# Mutating an antibody Fv against segregation/condensation protein A

Target, segregation/condensation protein A from Pseudomonadota: MITPNKVVPLSASVLGLMTHVLKAGPTPTQLADLFQQVGDKFESIDQFLLTLDVLFLLDRLTVDFSTERIVYAA

Starting Fv, with heavy (HC) and light (LC) chains each numbered sequentially: VH: QVQLVQSGAEVKKPGASVKVSCKASGYTFADYPIHWVRQAPGQGLEWMGYIFAKLRLRKYNEKFKGKATMTSDTSASTAYMELSSLRSDDTAVYYCARGYSFKRWGLDYWGQGTTVTVSS VL: DIVMTQSPSTLSASVGDRVTITCKASQSIDKKLAWYQQKPGKAPKLLISDASTLQSGVPSRFSGSGSGTEFTLTISSLQPDDFATYFCQQYYELPYTFGQGTKLEIK

Backbone model:
Amino acid sequence: MITPNKVVPLSASVLGLMTHVLKAGPTPTQLADLFQQVGDKFESIDQFLLTLDVLFLLDRLTVDFSTERIVYAA
Amino acid sequence: QVQLVQSGAEVKKPGASVKVSCKASGYTFADYPIHWVRQAPGQGLEWMGYIFAKLRLRKYNEKFKGKATMTSDTSASTAYMELSSLRSDDTAVYYCARGYSFKRWGLDYWGQGTTVTVSS
Amino acid sequence: DIVMTQSPSTLSASVGDRVTITCKASQSIDKKLAWYQQKPGKAPKLLISDASTLQSGVPSRFSGSGSGTEFTLTISSLQPDDFATYFCQQYYELPYTFGQGTKLEIK
């Protein structure tokens, strides 16, 4: 689990950002819809992608970029 | 200096296709979506969709699904929009614009526009 | 689709005047609204995002306000460069939609 650092508040850390992605679910099935709902919480594309990668590694979310689909874990 | 440069004006017959290009410079192309917006003569602006290379996303306004096809070539920093089965009501100026989609949103840099004229 | 309605459609004013353009959304869009300026034959230019945040390089005489369904663009003292057409745009939900435009003309 990624923890916040001294420079970035908890709500802006990857941990806090994961909460935004998880709270958007389980409804969105398309990546574009997820991005529309939560994209404004992120500072950059790299931060968004890192957050998705962490959720994937934790088995909470699967992203298939080739089909542009997402699947939340139960 | 962020800049979007579009391909030149096109005159087409009904039923033809056209492919408009939008070459970006001054920033990392894949890091921001490119939106397409049309403006028919004497009319307002209409959002057609976006392509976001880094996320591998294409999103279309439902009105233009089947009419417009958006693609990109990241190595050339270029976005494309192809319009198929052209009709006279496809006559418009077509703009590309860079989206600023994160904490703040806006179409902050625009191409100069590409006029597509469809006439018999 | 969210319908954006601007008023007035045309506004005549003189240099130095204070003008206000209104944009109304068919449902709440929070503060997810942008304003653009367009001059004849030119691409639109972003003025304001998030209803009230001025884009870098835009003169401070421009300001925006509003939340929910009603928004305003205000120009505190018109300059000759400000005669143009102004569009609002919502980005709350897809498809993004623009208002029909307000043409600001010299009186």
């Amino acid at each position: 689990m990624i923890t916040p650092n001294k420079v970035v508040p908890l709500s802006a850390s990857v941990l806090g950002l994961m909460t935004h992605v998880l709270k958007a679910g389980p409804t969105p099935t398309q990546l574009a819809d997820l991005f529309q709902q939560v994209g404004d919480k992120f500072e950059s594309i790299d931060q968004f992608l890192l957050t998705l990668d962490v959720l994937f590694l934790l088995d909470r979310l699967t992203v298939d970029f080739s089909t542009e689909r997402i699947v939340y874990a139960a | 200096q962020v800049q979007l440069v579009q391909s030149g004006a096109e005159v087409k017959k009904p039923g033809a296709s056209v492919k408009v290009s939008c070459k970006a410079s001054g920033y990392t192309f894949a890091d921001y979506p490119i939106h397409w917006v049309r403006q028919a003569p004497g009319q307002g602006l209409e959002w057609m969709g976006y392509i976001f290379a880094k996320l591998r996303l294409r999103k279309y306004n439902e009105k233009f699904k089947g009419k417009a096809t958006m693609t990109s070539d990241t190595s050339a920093s270029t976005a494309y929009m192809e319009l198929s089965s052209l009709r006279s009501d496809d006559t418009a100026v077509y703009y590309c614009a860079r989206g600023y989609s994160f904490k703040r949103w806006g179409l902050d840099y625009w191409g100069q526009g590409t006029t597509v004229t469809v006439s018999s | 689709d969210i319908v954006m309605t601007q008023s007035p459609s045309t506004l005549s004013a003189s240099v130095g005047d204070r003008v206000t353009i209104t944009c109304k959304a068919s449902q709440s869009i929070d503060k997810k609204l942008a304003w653009y300026q367009q001059k004849p034959g030119k691409a639109p230019k972003l003025l304001i995002s998030d209803a009230s945040t001025l884009q870098s390089g835009v003169p401070s005489r421009f300001s925006g306000s509003g939340s929910g369904t009603e928004f305003t663009l205000t120009i505190s003292s018109l300059q000759p460069d400000d005669f143009a057409t102004y569009f609002c745009q919502q980005y709350y939900e897809l498809p993004y939609t623009f208002g029909q435009g307000t043409k600001l003309e010299i009186k």

All structures and outcomes here were computed predictions, and none was tested by experiment.

## Design 1: HC aspartate 31 to phenylalanine, leucine 57 to isoleucine and lysine 103 to serine

HC Asp31 rested against target Ile45, and HC Leu57 against target Ala32. HC Lys103 lay along target Lys41, Phe42 and Glu43, making a backbone hydrogen bond with Phe42 and a salt bridge with Glu43.

Binding was predicted to be impaired, so the starting Fv remained the working design. The variant could not be placed reliably on the target. Serine is probably too short to replace the lysine's contacts, but any of the mutations could have been responsible.

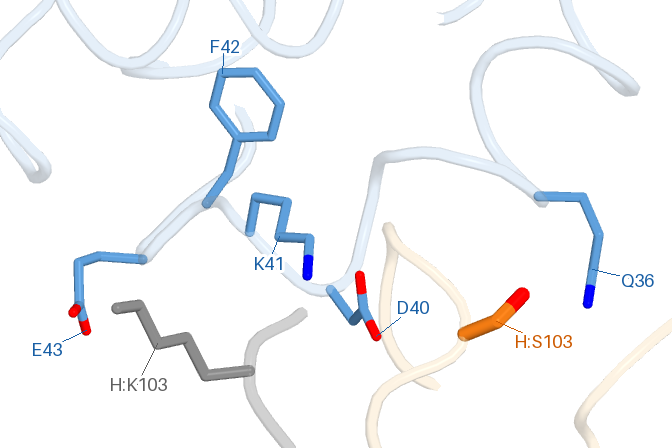
HC lysine 103 to serine, overlaid on the earlier pose near target Lys41, Phe42 and Glu43, with the old side chain gray, the new orange and the target blue. Throughout, dashed lines are the polar contacts of just the one model drawn; the text counts only contacts that most of the models share.

## Design 2: LC tyrosine 96 to glutamate

LC Tyr96, in CDR-L3, formed a hydrogen bond with target Gln36.

Given glutamate here, the model expected greatly improved binding, and this became the working design. The hydrogen bond persisted, while HC Arg56, Lys59 and Trp105 gained contacts with target Phe65, Ala32 and Phe35, respectively. HC Lys103 lost its salt bridge. A smaller polar partner for the glutamine may have let the whole Fv settle closer.

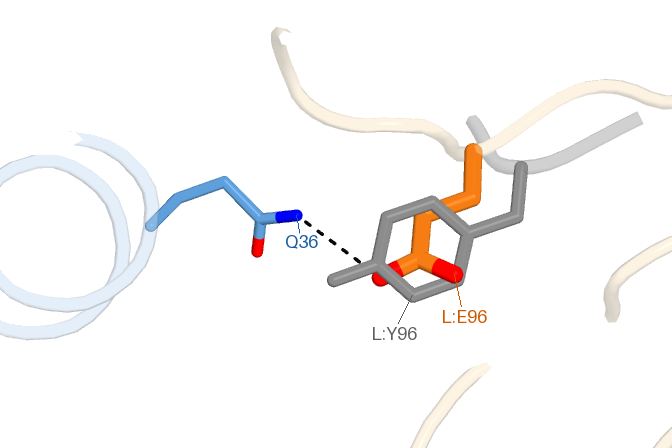
LC tyrosine 96 to glutamate, beside target Gln36.

## Design 3: HC phenylalanine 52 to leucine, tyrosine 100 to phenylalanine and tryptophan 105 to methionine

All three aromatic residues touched target Phe35. HC Phe52 also met target Ile45, HC Tyr100 hydrogen-bonded to the backbone of target Gly39, and HC Trp105 covered target Gln36, Gly39 and Asp40.

Predicted affinity fell sharply, and the mutations were dropped. No dependable binding geometry emerged. Together, the changes removed aromatic surface and a hydroxyl, which plausibly loosened the fit around target Phe35.

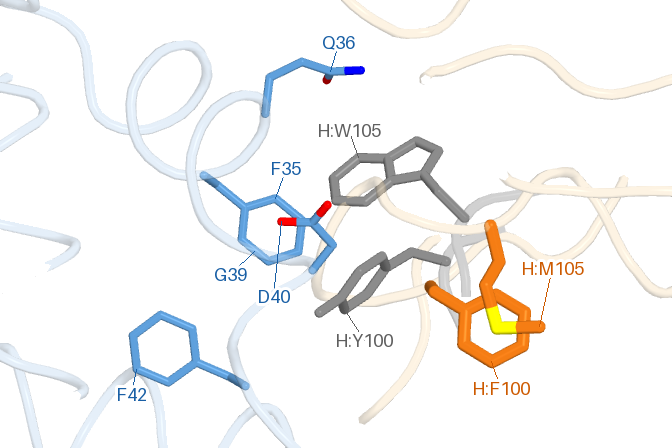
HC tryptophan 105 to methionine and tyrosine 100 to phenylalanine, overlaid on the earlier pose near target Phe35, Gln36 and Gly39.

## Design 4: HC leucine 57 to histidine, LC lysine 32 to histidine and LC glutamate 96 to leucine

HC Leu57 contacted target Leu31, Ala32 and Glu68. LC Lys32 formed a salt bridge with target Asp40 and bonded to the Gln37 backbone, while LC Glu96 bonded to target Gln36.

This was a large predicted regression from the working design, which was kept. The model could not settle on a complex. Leucine's side chain cannot form hydrogen bonds and histidine is mostly uncharged, so lost polar pairings may have contributed.

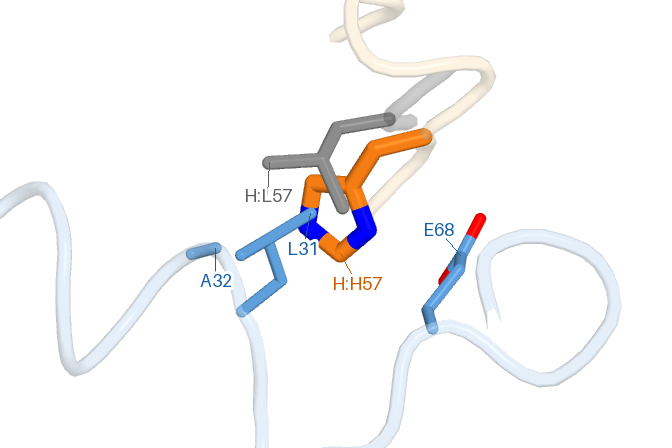
HC leucine 57 to histidine, near target Leu31, Ala32 and Glu68.

## Design 5: HC leucine 55 to tyrosine, HC phenylalanine 102 to leucine and LC lysine 32 to leucine

HC Leu55 sat among target Phe35, Ile45, Phe48 and Leu49. HC Phe102 lay along target Phe42 through Ile45, and LC Lys32 engaged target Gln37 and Asp40.

In modelled binding, the variant was badly impaired and was set aside. Its placement was uncertain. Tyrosine may have crowded the hydrophobic patch, and LC Leu32 could not form a salt bridge, but these effects were not separated.

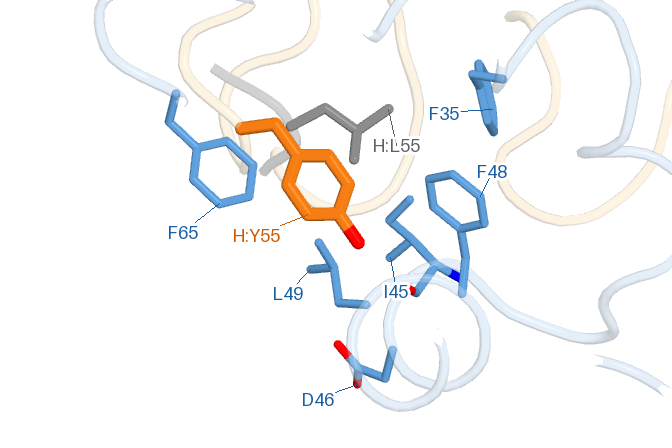
HC leucine 55 to tyrosine, overlaid on the earlier pose near target Phe35, Ile45, Phe48 and Leu49.

## Design 6: HC tyrosine 100 to glycine

HC Tyr100, in CDR-H3, leaned on target Phe35 and Gly39 and bonded to the latter's backbone.

With glycine, the model expected diminished binding, so tyrosine stayed. Glycine made no lasting contact with the target. Removing the side chain probably cost packing and left the loop more flexible, making it harder to order on binding.

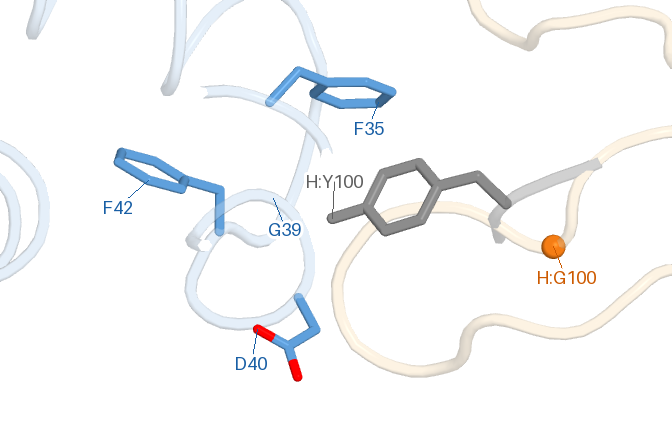
HC tyrosine 100 to glycine, near target Phe35 and Gly39.

## Design 7: HC alanine 53 to valine, tyrosine 100 to proline and phenylalanine 102 to methionine

HC Ala53 had no stable target contact. HC Tyr100 touched target Phe35 and Gly39, and HC Phe102 followed target Phe42 through Ile45.

Predicted affinity rose, and all three mutations entered the working design. HC Val53 still lacked a partner, and HC Pro100 kept target Phe35 but lost Gly39. HC Met102 retained the phenylalanine's contacts and added target Phe35. Proline may have stiffened the loop while flexible methionine fitted the surface better, though no mutation could be credited alone.

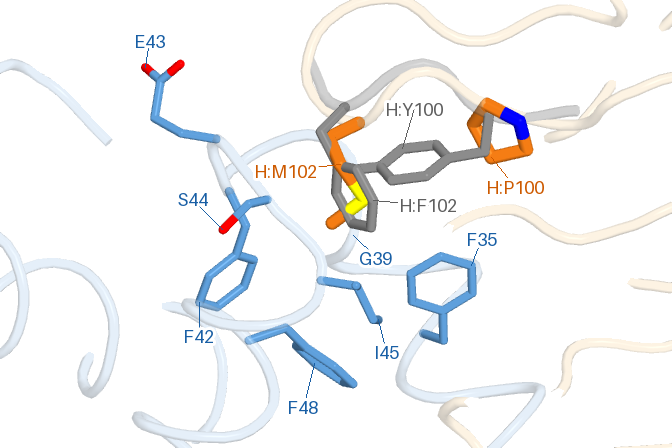
HC phenylalanine 102 to methionine and tyrosine 100 to proline, near target Phe35, Gly39, Phe42 and Ile45.

## Design 8: LC isoleucine 29 to valine

LC Ile29, in CDR-L1, made no consistent contact with the target.

The prediction showed essentially no change from the working design, so isoleucine was retained. Valine did not engage the target either, and trimming one carbon presumably left the loop much as it was.

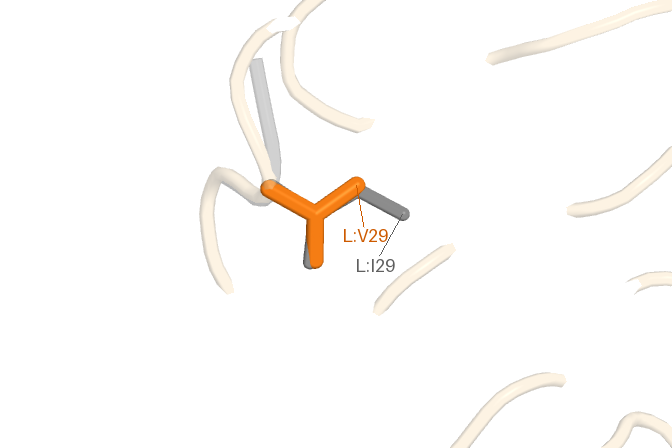
LC isoleucine 29 to valine, with no target residue near enough to draw.

## Design 9: HC lysine 103 to tryptophan, HC tryptophan 105 to leucine and LC leucine 94 to serine

HC Lys103 bonded to the target Lys41 backbone, touched Phe42 and again paired with Glu43. HC Trp105 covered target Phe35, Gln36, Gly39 and Asp40, and LC Leu94 met target Ala32 and Gln36.

Binding was predicted to be severely impaired, and the variant was discarded. HC Trp103 now touched target Phe35 and Gln36, HC Leu105 held no steady contact, and LC Ser94 hydrogen-bonded to target Gln36. Elsewhere, HC Lys59 gained a salt bridge with target Asp33, while LC Lys32 lost its bonds to the target backbone. The interface seemed to have shifted, with new polar contacts failing to repay those lost.

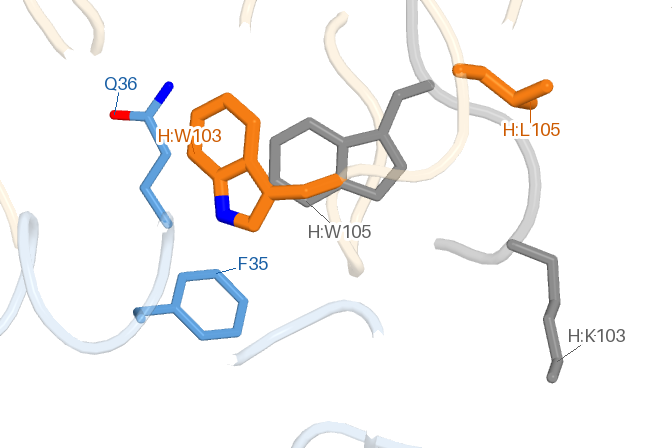
HC lysine 103 to tryptophan and tryptophan 105 to leucine near target Phe35 and Gln36, with the old binder overlaid on the new pose.

## Design 10: HC lysine 54 to tryptophan

HC Lys54, in CDR-H2, touched target Ile45 and formed a salt bridge with Asp46.

Given tryptophan, the model expected much weaker binding, and lysine stayed. The ring still met target Ile45, but the salt bridge vanished, and HC Asp31 and Arg56 lost target Ile45 and Phe65, respectively. Lysine likely suited this spot by offering both a slim hydrocarbon stem and a charged tip.

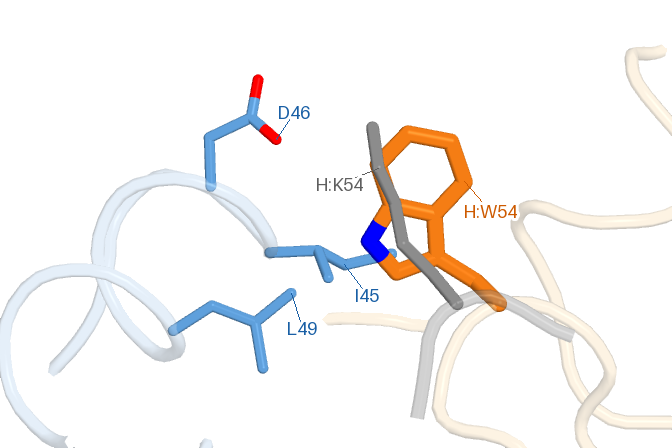
HC lysine 54 to tryptophan, near target Ile45, Asp46 and Leu49.

## Design 11: HC aspartate 31 to asparagine, HC lysine 54 to asparagine and LC glutamate 96 to phenylalanine

HC Asp31 and Lys54 both touched target Ile45. The aspartate lay near the like charge of target Asp46, with which the lysine paired. LC Glu96 bonded to target Gln36.

Computed affinity dropped steeply, and nothing was carried forward. No trustworthy pose resulted. Any relief of charge repulsion was probably outweighed by removing the salt-bridging and hydrogen-bonding groups.

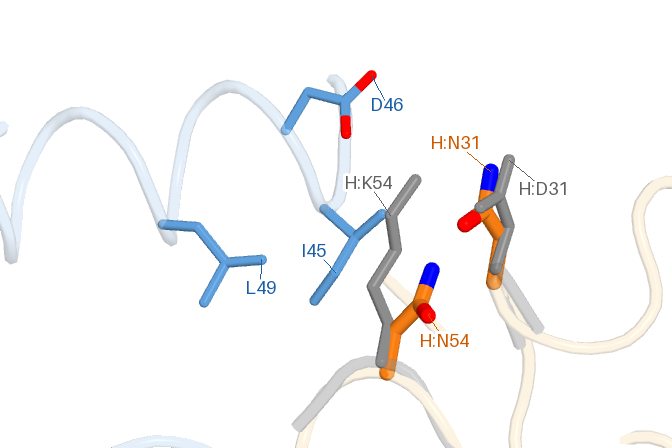
HC lysine 54 to asparagine and aspartate 31 to asparagine, near target Ile45, Asp46 and Leu49.

## Design 12: HC tyrosine 50 to histidine, HC arginine 58 to tryptophan and LC tyrosine 91 to threonine

HC Tyr50 grazed target Ala32, Phe35 and Gln36. The backbones of HC Arg58 and LC Tyr91 bonded to target Glu68 and Gln36, respectively.

The model recorded a large regression, leaving the working design in place. HC His50 lost target Phe35, HC Trp58 only brushed target Glu68, and LC Thr91 kept its bond. These modest changes did not fully explain so large a decline.

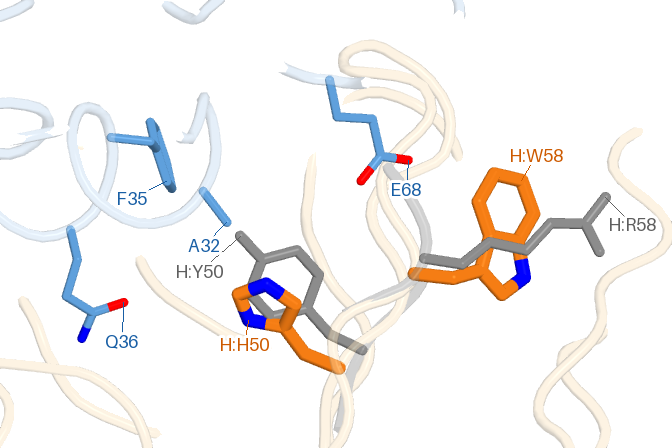
HC tyrosine 50 to histidine and arginine 58 to tryptophan, near target Ala32, Phe35, Gln36 and Glu68.

## Design 13: HC arginine 56 to glycine

HC Arg56, in CDR-H2, lay against target Phe65.

Predicted binding was impaired, so arginine was kept. Glycine lost that contact and merely skimmed target Glu68, to which HC Arg58 no longer bonded. Arginine's long, flat-ended side chain suits aromatic rings, and removing it may also have loosened the neighbouring backbone.

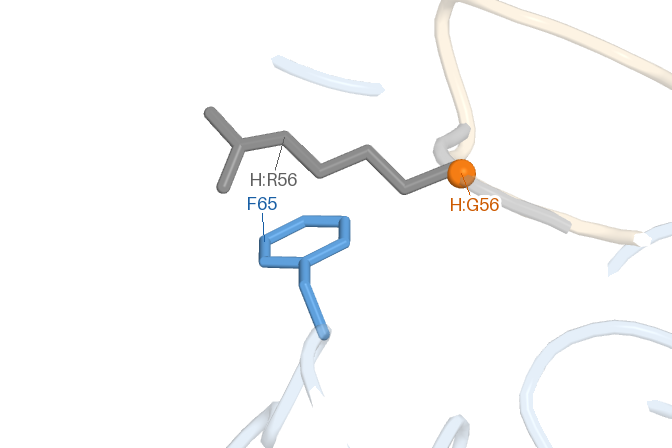
HC arginine 56 to glycine, beside target Phe65.

## Design 14: HC phenylalanine 52 to isoleucine, arginine 56 to glycine and proline 100 to tyrosine

HC Phe52 spanned target Phe35 and Ile45, HC Arg56 met target Phe65, and HC Pro100 touched target Phe35.

With these mutations, the model expected reduced binding, and none was adopted. HC Ile52 reached only target Phe35, HC Tyr100 found no stable contact, and HC Met102 lost target Phe35. The contacts lost in Design 13 disappeared again, so the glycine alone might have accounted for the decline.

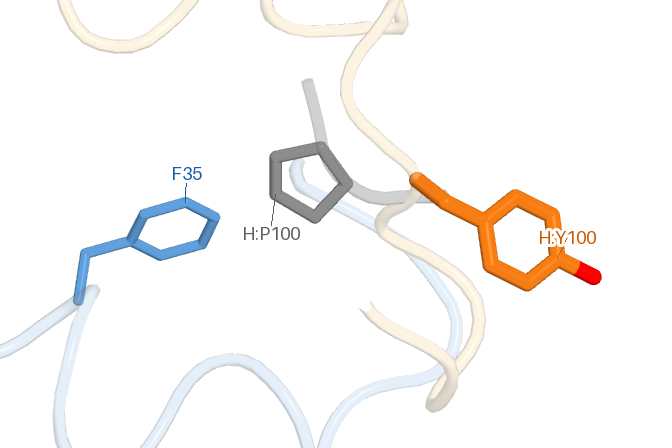
HC proline 100 to tyrosine, near target Phe35.

## Design 15: HC aspartate 108 to leucine

HC Asp108, in CDR-H3, had no persistent target contact.

Predicted affinity went up, and the mutation joined the working design. Leucine did not engage the target either, and LC Lys32 lost its bonds to the backbone of target Gln36 and Gln37. The contacts did not explain the gain. An altered loop shape, or less negative charge facing an acidic surface, might have helped.

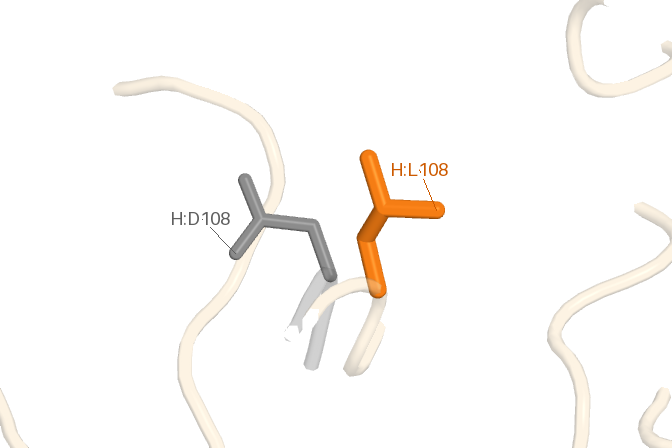
HC aspartate 108 to leucine, with no target residue within drawing range.

## Design 16: LC glutamate 96 to histidine

LC Glu96 hydrogen-bonded to target Gln36.

Modelled binding was about level with the working design, so glutamate remained. Histidine kept the bond, and the LC Tyr92 backbone gained one to the same glutamine, while HC Leu55 lost target Leu49. This suggested that a polar side chain smaller than tyrosine mattered more than negative charge.

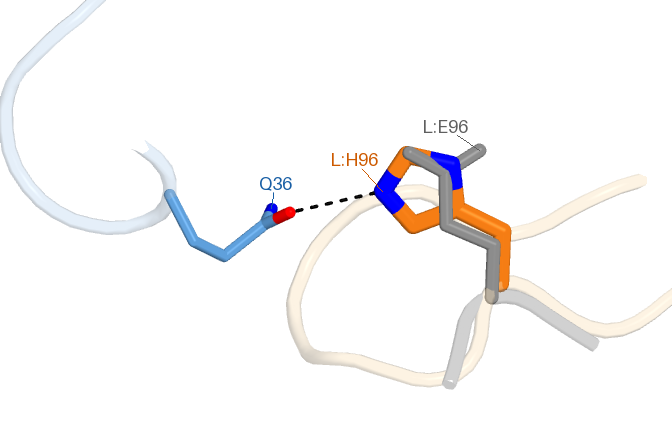
LC glutamate 96 to histidine, beside target Gln36.

## The resulting Fv

Design 15 was the best overall, with a confidently modelled interface and far better predicted binding than the start. It carried LC tyrosine 96 to glutamate, plus HC alanine 53 to valine, tyrosine 100 to proline, phenylalanine 102 to methionine and aspartate 108 to leucine.

Its sequence: VH: QVQLVQSGAEVKKPGASVKVSCKASGYTFADYPIHWVRQAPGQGLEWMGYIFVKLRLRKYNEKFKGKATMTSDTSASTAYMELSSLRSDDTAVYYCARGPSMKRWGLLYWGQGTTVTVSS VL: DIVMTQSPSTLSASVGDRVTITCKASQSIDKKLAWYQQKPGKAPKLLISDASTLQSGVPSRFSGSGSGTEFTLTISSLQPDDFATYFCQQYYELPETFGQGTKLEIK

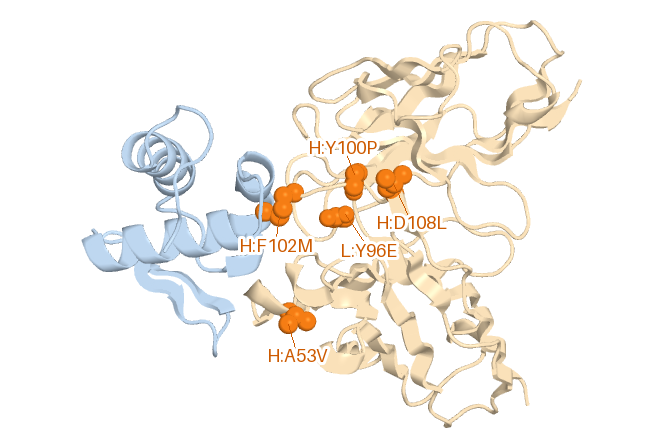
The whole complex, with the target pale blue, the binder pale orange and the mutated side chains as orange spheres.

## What this target wanted from a binder

The predictions favored hydrophobic cover over target Phe35 and Ile45, supplied by HC Phe52, Leu55, Met102 and Trp105, although these positions were only changed alongside others. Proline at HC 100 and leucine at HC 108 belonged to improved designs, perhaps by shaping CDR-H3.

Around that core, single mutations supported a modestly sized hydrogen-bonding residue at LC 96 for target Gln36, lysine at HC 54 for target Asp46, and arginine at HC 56 for target Phe65. Combined mutations gave weaker support for lysines at HC 103, along target Lys41 to Glu43, and at LC 32, opposite target Asp40.

The predictions disfavored glycine at HC 56 or 100, tryptophan at HC 54, and combinations that shrank HC Trp105 or placed a nonpolar residue at LC 96.